# Fitting a helical minibinder to a PilT-like protein

How does a small protein bind a surface that is part hydrocarbon and part charge? Nonpolar side chains favor burial, while charged ones give up their water at a cost unless they find a partner. Our target, a PilT-like protein from Caulobacteraceae, presents both kinds on one mostly helical site. The structures and the direction of every change in binding are computed predictions, unconfirmed by measurement.

Here is the target: MITVDSNVFVYLYDDRAPEKAATAEVVVRALAERKSAVALQVVGEVQNVLRRKFKTPNWKAAQVGHNLLQAFETFSYSRDAVDRALGQLSTGRFSYWDALLLASADEAGCTTLLSEDMKSGDRLGNVEIVNPFAPDGGLSARARELLEA

We start from this 89-residue minibinder: LGALFPILLFSAVRRLGASAEDVDKALARIEANPEISRFIAEIKSVSSEDFAEMARLGVEYAKNGDEEAFRRLLELIRRVYEEERRRRQ

A model of the two together, with the target as the first chain:
Amino acid sequence: MITVDSNVFVYLYDDRAPEKAATAEVVVRALAERKSAVALQVVGEVQNVLRRKFKTPNWKAAQVGHNLLQAFETFSYSRDAVDRALGQLSTGRFSYWDALLLASADEAGCTTLLSEDMKSGDRLGNVEIVNPFAPDGGLSARARELLEA
Amino acid sequence: LGALFPILLFSAVRRLGASAEDVDKALARIEANPEISRFIAEIKSVSSEDFAEMARLGVEYAKNGDEEAFRRLLELIRRVYEEERRRRQ
């Protein structure tokens, strides 16, 4: 099962990166068709970034969050995921919130996290981190392979 | 597809050159139509070709006020809904 970091959704609203916006559309459509799950942490991050980066009014950011909750199955983190994230933080390998997303995704049965901001090819448990964007902003070869499987 | 339609159409029409304000107005008008809103909610998938045409019609309406483009957009949404229902018969 493939899940996604918040920045893929945020690119749908970013006028400065039209190639990545187009790629994000492809990714989001593919995830919806596969009935993928999205972390509740990610839903919260999307509304926050829209409000802070693009100055989206509260009611519009909330509507985007509601649309994500309606479109995707969701998961959140357990106490055990928090313990694992604190362990990762102590080693410095991941930030706390990145480690929490990975640990909660692992608990939910995800095998891939699509993320631009973490090192592609890195792992936590059964979750592989894959950058969905190629250097030109198009879909990366690894992400295409995974979304087409 | 339903709940993602406003998000995805917003992104596509913005990329084709419409302002955020004009796209928001177009989406609000689509969502105010109860029959079309129901069709959008019930459609499970849209081909890349049909979605691209929805976006093209959307930008013609959003940028230029082209009421015929808006009518054709609603008709395309209806056609996709009806074709999907026929496949299940």

The binder's first helix lies across the site. Its L4 sits against target V28, A71 and F72, with L8 alongside, while I7 and F10 meet target Y13. Binder R14, R15 and, on helix 2, D24 form salt bridges with target D15, E25 and K60, respectively. Each design is made from, and compared with, the best so far, which I call the current lead.

## The binding face of helix 1

We begin with L4F+A12S, and predicted affinity is lower. In the current lead, L4 occupies the target's nonpolar patch and A12 only grazes target E25. The mutant cannot be placed reliably, so we have no new contacts to read. The larger ring may fit poorly, but the serine could also contribute.

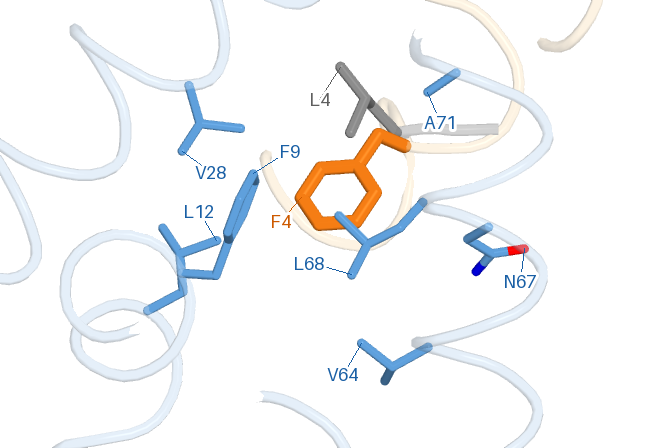
L4F is shown near target V28, L68 and A71, with the old side chain gray, the new one orange and target residues blue. Throughout, dashed lines are the polar contacts of just the one model drawn; the description keeps to bonds found in a majority of the models.

Next comes L8Y+F51R, which underperforms badly in silico. L8 lies against target E25, V28 and R29, and F51, from helix 4, covers the same glutamate and arginine. No dependable arrangement emerges for the mutant. Plausibly tyrosine crowds this spot, or the new arginine is repelled by target R29.

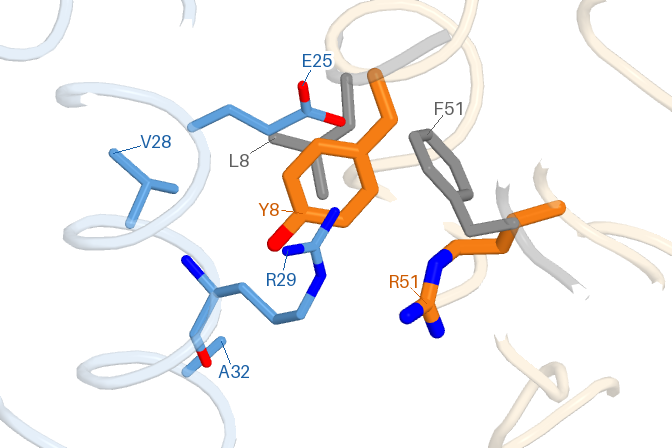
L8Y+F51R is shown with target E25, V28, R29 and A32.

A3T+R15E is predicted to destabilize the complex. Beforehand, A3 nestles against target N67, Q70 and A71, while R15 stretches over target P18, A21 and A22 and pairs with target E25. The new binding geometry is uncertain. Facing one glutamate with another is a likely penalty, although the branched threonine may also need too much room.

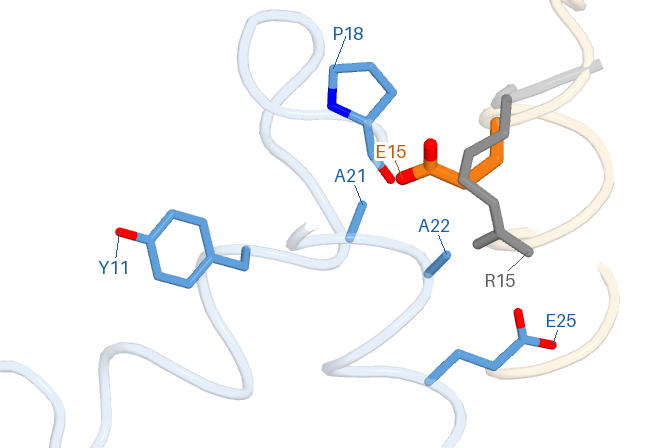
R15E, laid onto the earlier design's pose, appears beside target P18, A21, A22 and E25.

## The supporting helices and the rim

With S37A+V59A, the design outperforms the starting sequence in silico. These positions, in helices 3 and 4, make no lasting contact with the target before or after, so contacts do not explain the gain. Alanine favors helices and might help the fold, but that is conjecture. This becomes the current lead, and both mutations carry forward.

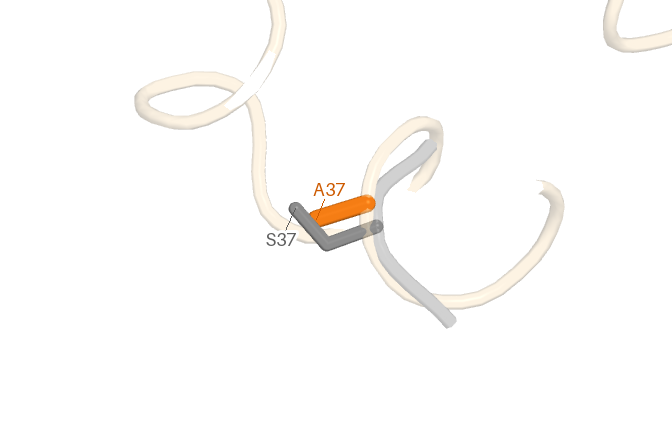
S37A is shown with no target residue near enough to draw.

A26L+S48A ranks about the same, so we keep the current lead. Position 26, in helix 2, stays off the target with either side chain. At position 48, in helix 4, serine and alanine both just brush target R29, suggesting that the hydroxyl adds little there.

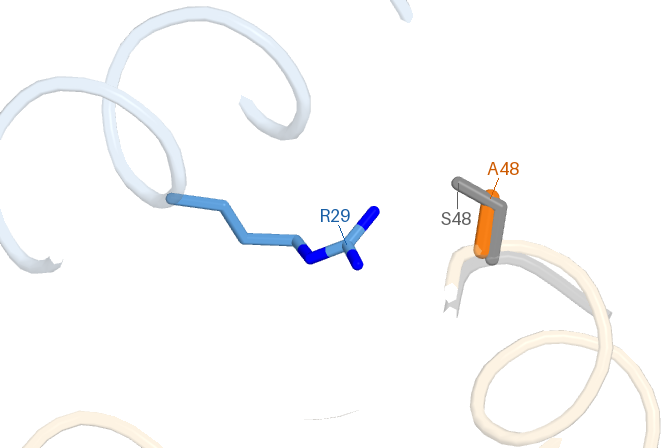
S48A is shown beside target R29.

For I7P+E60R, predicted affinity is much lower. In the current lead, I7 rests against target Y13, N67 and L68; proline merely skims the first two and loses the leucine. It also lacks the backbone amide hydrogen that a helix uses, so it may distort helix 1. Binder position 60 has no persistent target contact in either form, making proline the likelier cause.

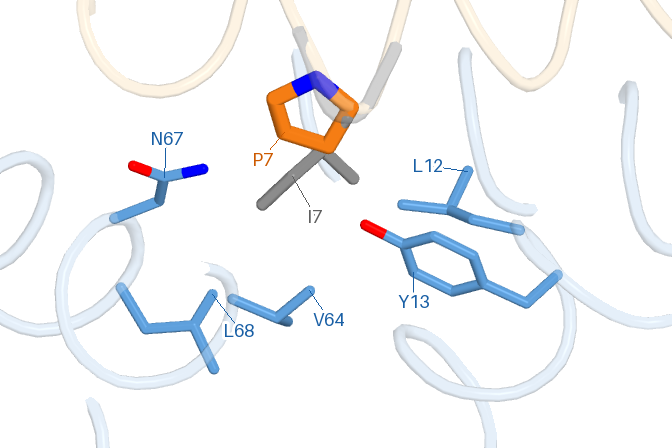
I7P is shown among target Y13, N67 and L68.

K25R+R85K is predicted to be harmless, with no real gain, and is not kept. Both mutations preserve a positive charge, in binder helices 2 and 5, and neither position engages the target before or after.

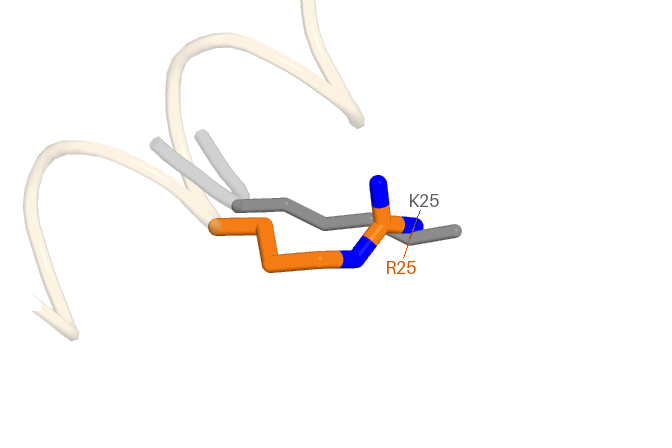
K25R is shown without any target residue in drawing range.

Now take L1Y+L4F, which ranks far worse. At the binder's tip, tyrosine gains a hydrogen bond to target R29 and lies against target R29 and E33, where leucine had no stable partner. F4 keeps target V28 but trades target A71 and F72 for F9, L12, N67 and L68. Binder A3 loses target A71 and gains a backbone hydrogen bond to target N67, while I7 picks up target V64. I infer that the helix is seated differently, and that the new contacts do not repay the change.

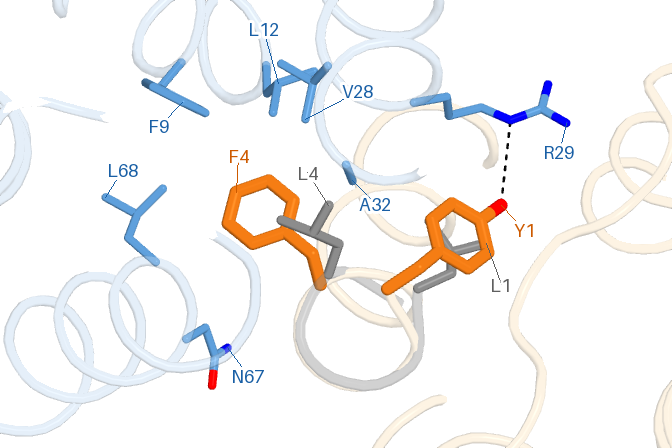
L1Y+L4F is shown with target F9, L12, V28, R29, N67 and L68.

A3M+D24Q is predicted to be very harmful. A long methionine replaces the small alanine beside target N67, Q70 and A71, and neutral glutamine replaces the aspartate paired with target K60. The mutant has no trustworthy placement. Crowding, the missing charge or both could be responsible.

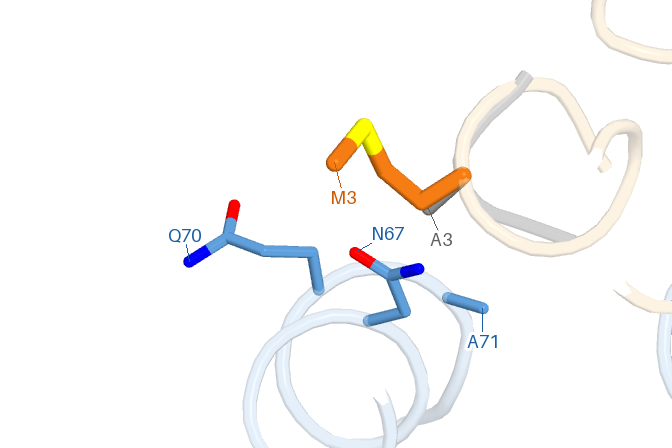
A3M is shown next to target N67, Q70 and A71.

## Around target Y13, E25 and K60

F10Y+A12R is predicted to stabilize the complex greatly. Y10 retains phenylalanine's contact with target Y13, and now also leans on target K60 and hydrogen bonds to it. R12 makes a salt bridge with target E25, which alanine hardly reached. Both seem to supply a partner for a target charge while preserving the existing fit, though we cannot divide the credit. The pair is carried forward in the current lead.

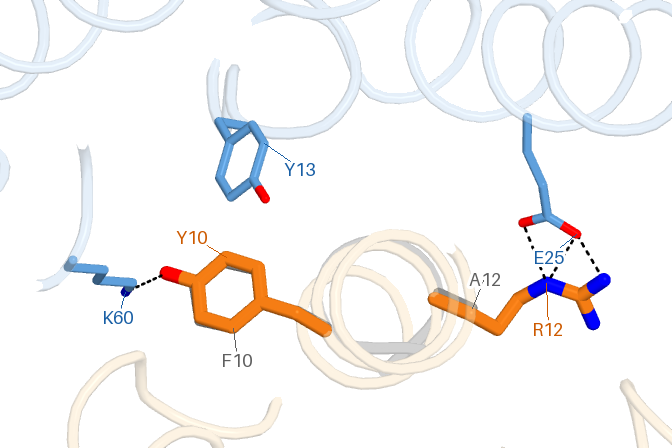
F10Y+A12R is shown with target Y13, E25 and K60.

L8R+R15E underperforms by a wide margin in silico. In the current lead, L8 is surrounded by target L12, E25, V28 and R29, and R15 pairs with target E25. We have no credible structure for the mutant complex. The combination probably puts a charge where hydrocarbon fits, while turning an attraction into a repulsion.

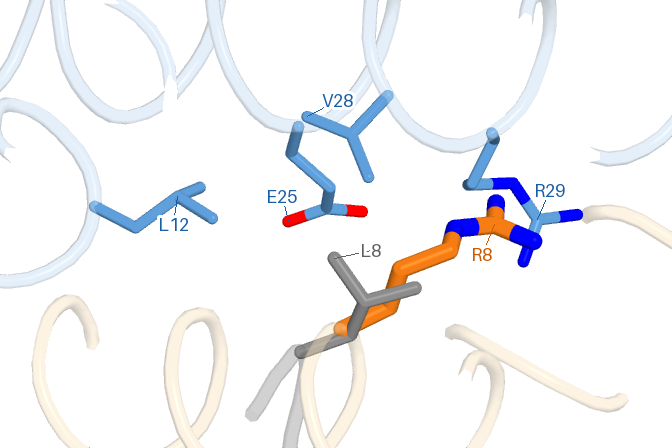
L8R, laid onto the earlier design's pose, appears among target L12, E25, V28 and R29.

Predicted affinity is far lower with P6Y+S11V. Position 6 only grazes target N67 either way. Valine touches target L12 and Y13 but cannot make serine's hydrogen bond to the backbone of target L12. Although R12 settles closer against target E25, A3 and L4 both lose target A71, and L4 also loses target F72. The missing hydroxyl and a shifted helix are both reasonable explanations.

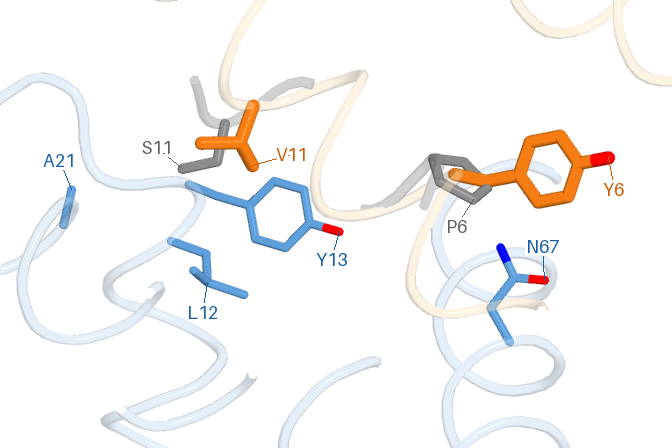
P6Y+S11V is shown with target L12, Y13, A21 and N67.

D24L+E31D, both in helix 2, is predicted to destabilize the complex severely. Leucine still touches target K60, but the salt bridge is gone, and Y10 loses both its packing and its hydrogen bond with that lysine. Position 31 has no regular target partner in either form. This suggests that D24 holds the lysine where Y10 can reach it, a job that hydrocarbon cannot do.

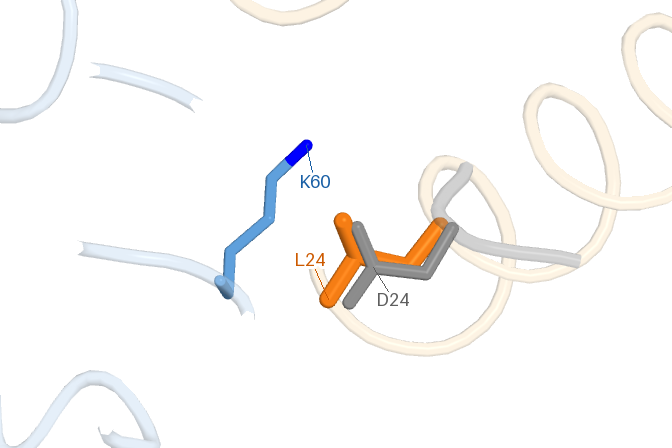
D24L is shown beside target K60.

The design with I7S+Y10E ranks worse. Serine exchanges isoleucine's packing against target Y13, N67 and L68 for a hydrogen bond to that tyrosine. E10 stays against target Y13 and forms a salt bridge with target K60, but binder R14 now lies near the lysine, positive against positive. The new polar bonds apparently fail to offset the lost nonpolar surface and this possible repulsion.

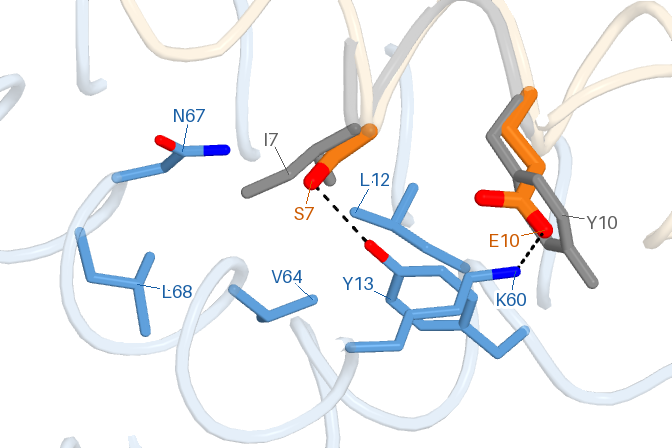
I7S+Y10E is shown with target Y13, K60, N67 and L68.

Y10I+R14Q is predicted to be strongly harmful. Isoleucine scarcely reaches target Y13 and gives up tyrosine's hold on target K60. Glutamine loses arginine's salt bridge with target D15 and finds no replacement. Either loss could matter, and this design cannot separate them.

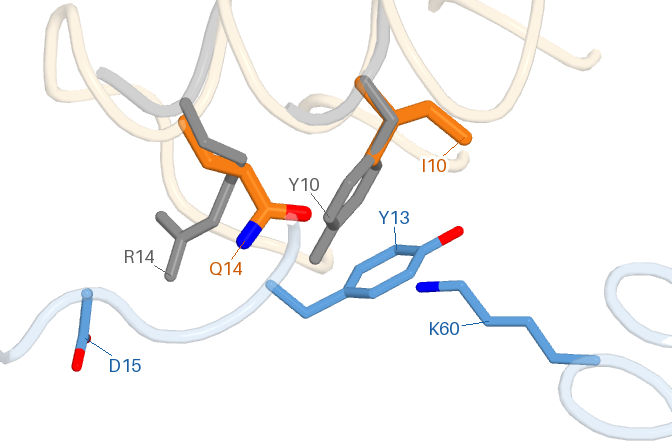
Y10I+R14Q is shown near target Y13, D15 and K60.

With L4F+Y10Q, predicted affinity is much lower. F4 again leaves target A71 and F72 for target F9, L12, N67 and L68, while Q10 keeps none of tyrosine's contacts. Binder L1 gains target R29, but A3 loses target A71, I7 loses target L68, and D24 no longer lies snugly against target K60. The disturbance seems to involve both the nonpolar patch and the group around the lysine.

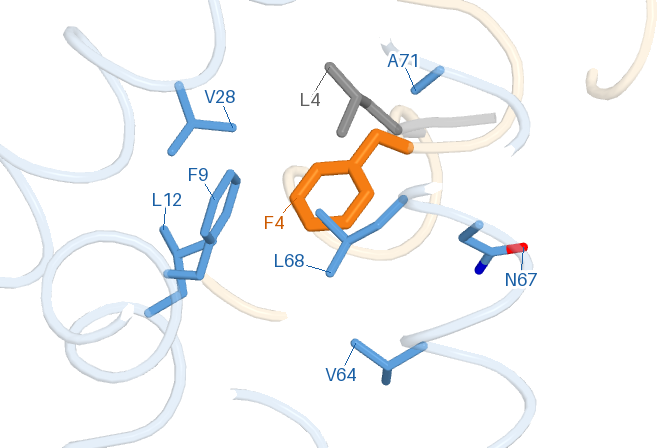
L4F is shown among target F9, L12, V28, N67 and L68.

## The whole interface

The best design overall carries F10Y+A12R+S37A+V59A and far outperforms the start in silico, with a confidently modelled interface.

Its sequence is: LGALFPILLYSRVRRLGASAEDVDKALARIEANPEIARFIAEIKSVSSEDFAEMARLGAEYAKNGDEEAFRRLLELIRRVYEEERRRRQ

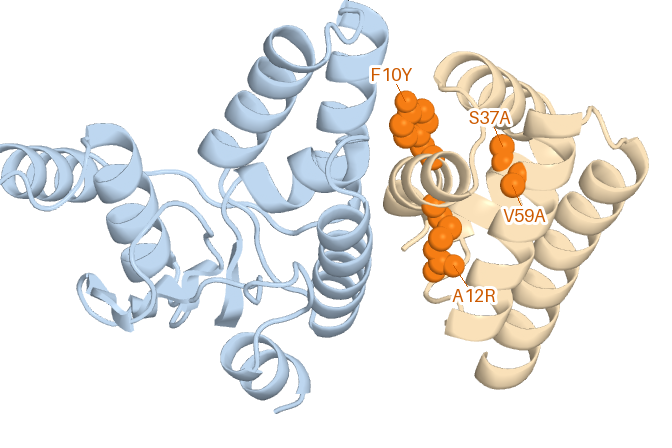
The final complex shows the target in pale blue and the binder in pale orange, with side chains that differ from the start as orange spheres.

So what does this target want? The predictions favor a helix with a small side chain at position 3 and aliphatic ones at 4, 7 and 8, covering the surface around target Y13, V28, L68, A71 and F72. From outside that helix, F51 rests on target E25 and the backbone of V46 hydrogen bonds to target R29.

Around this core, they favor matched polar partners: a small hydroxyl at binder position 11 for the backbone of target L12, arginines at 12 and 15 for target E25, and another at 14 for target D15. Target K60 is best served by an acid at binder position 24 together with tyrosine at 10, whose ring also covers target Y13.

They disfavor proline at binder position 7, extra bulk at 3, 4 or 8, loss of the ring at 10 or the hydroxyl at 11, and removal or reversal of the paired charges. Because the mutations come in pairs, each single-position preference remains an inference. On the whole, the predictions favor adding partners for the target's charges while leaving the nonpolar fit undisturbed.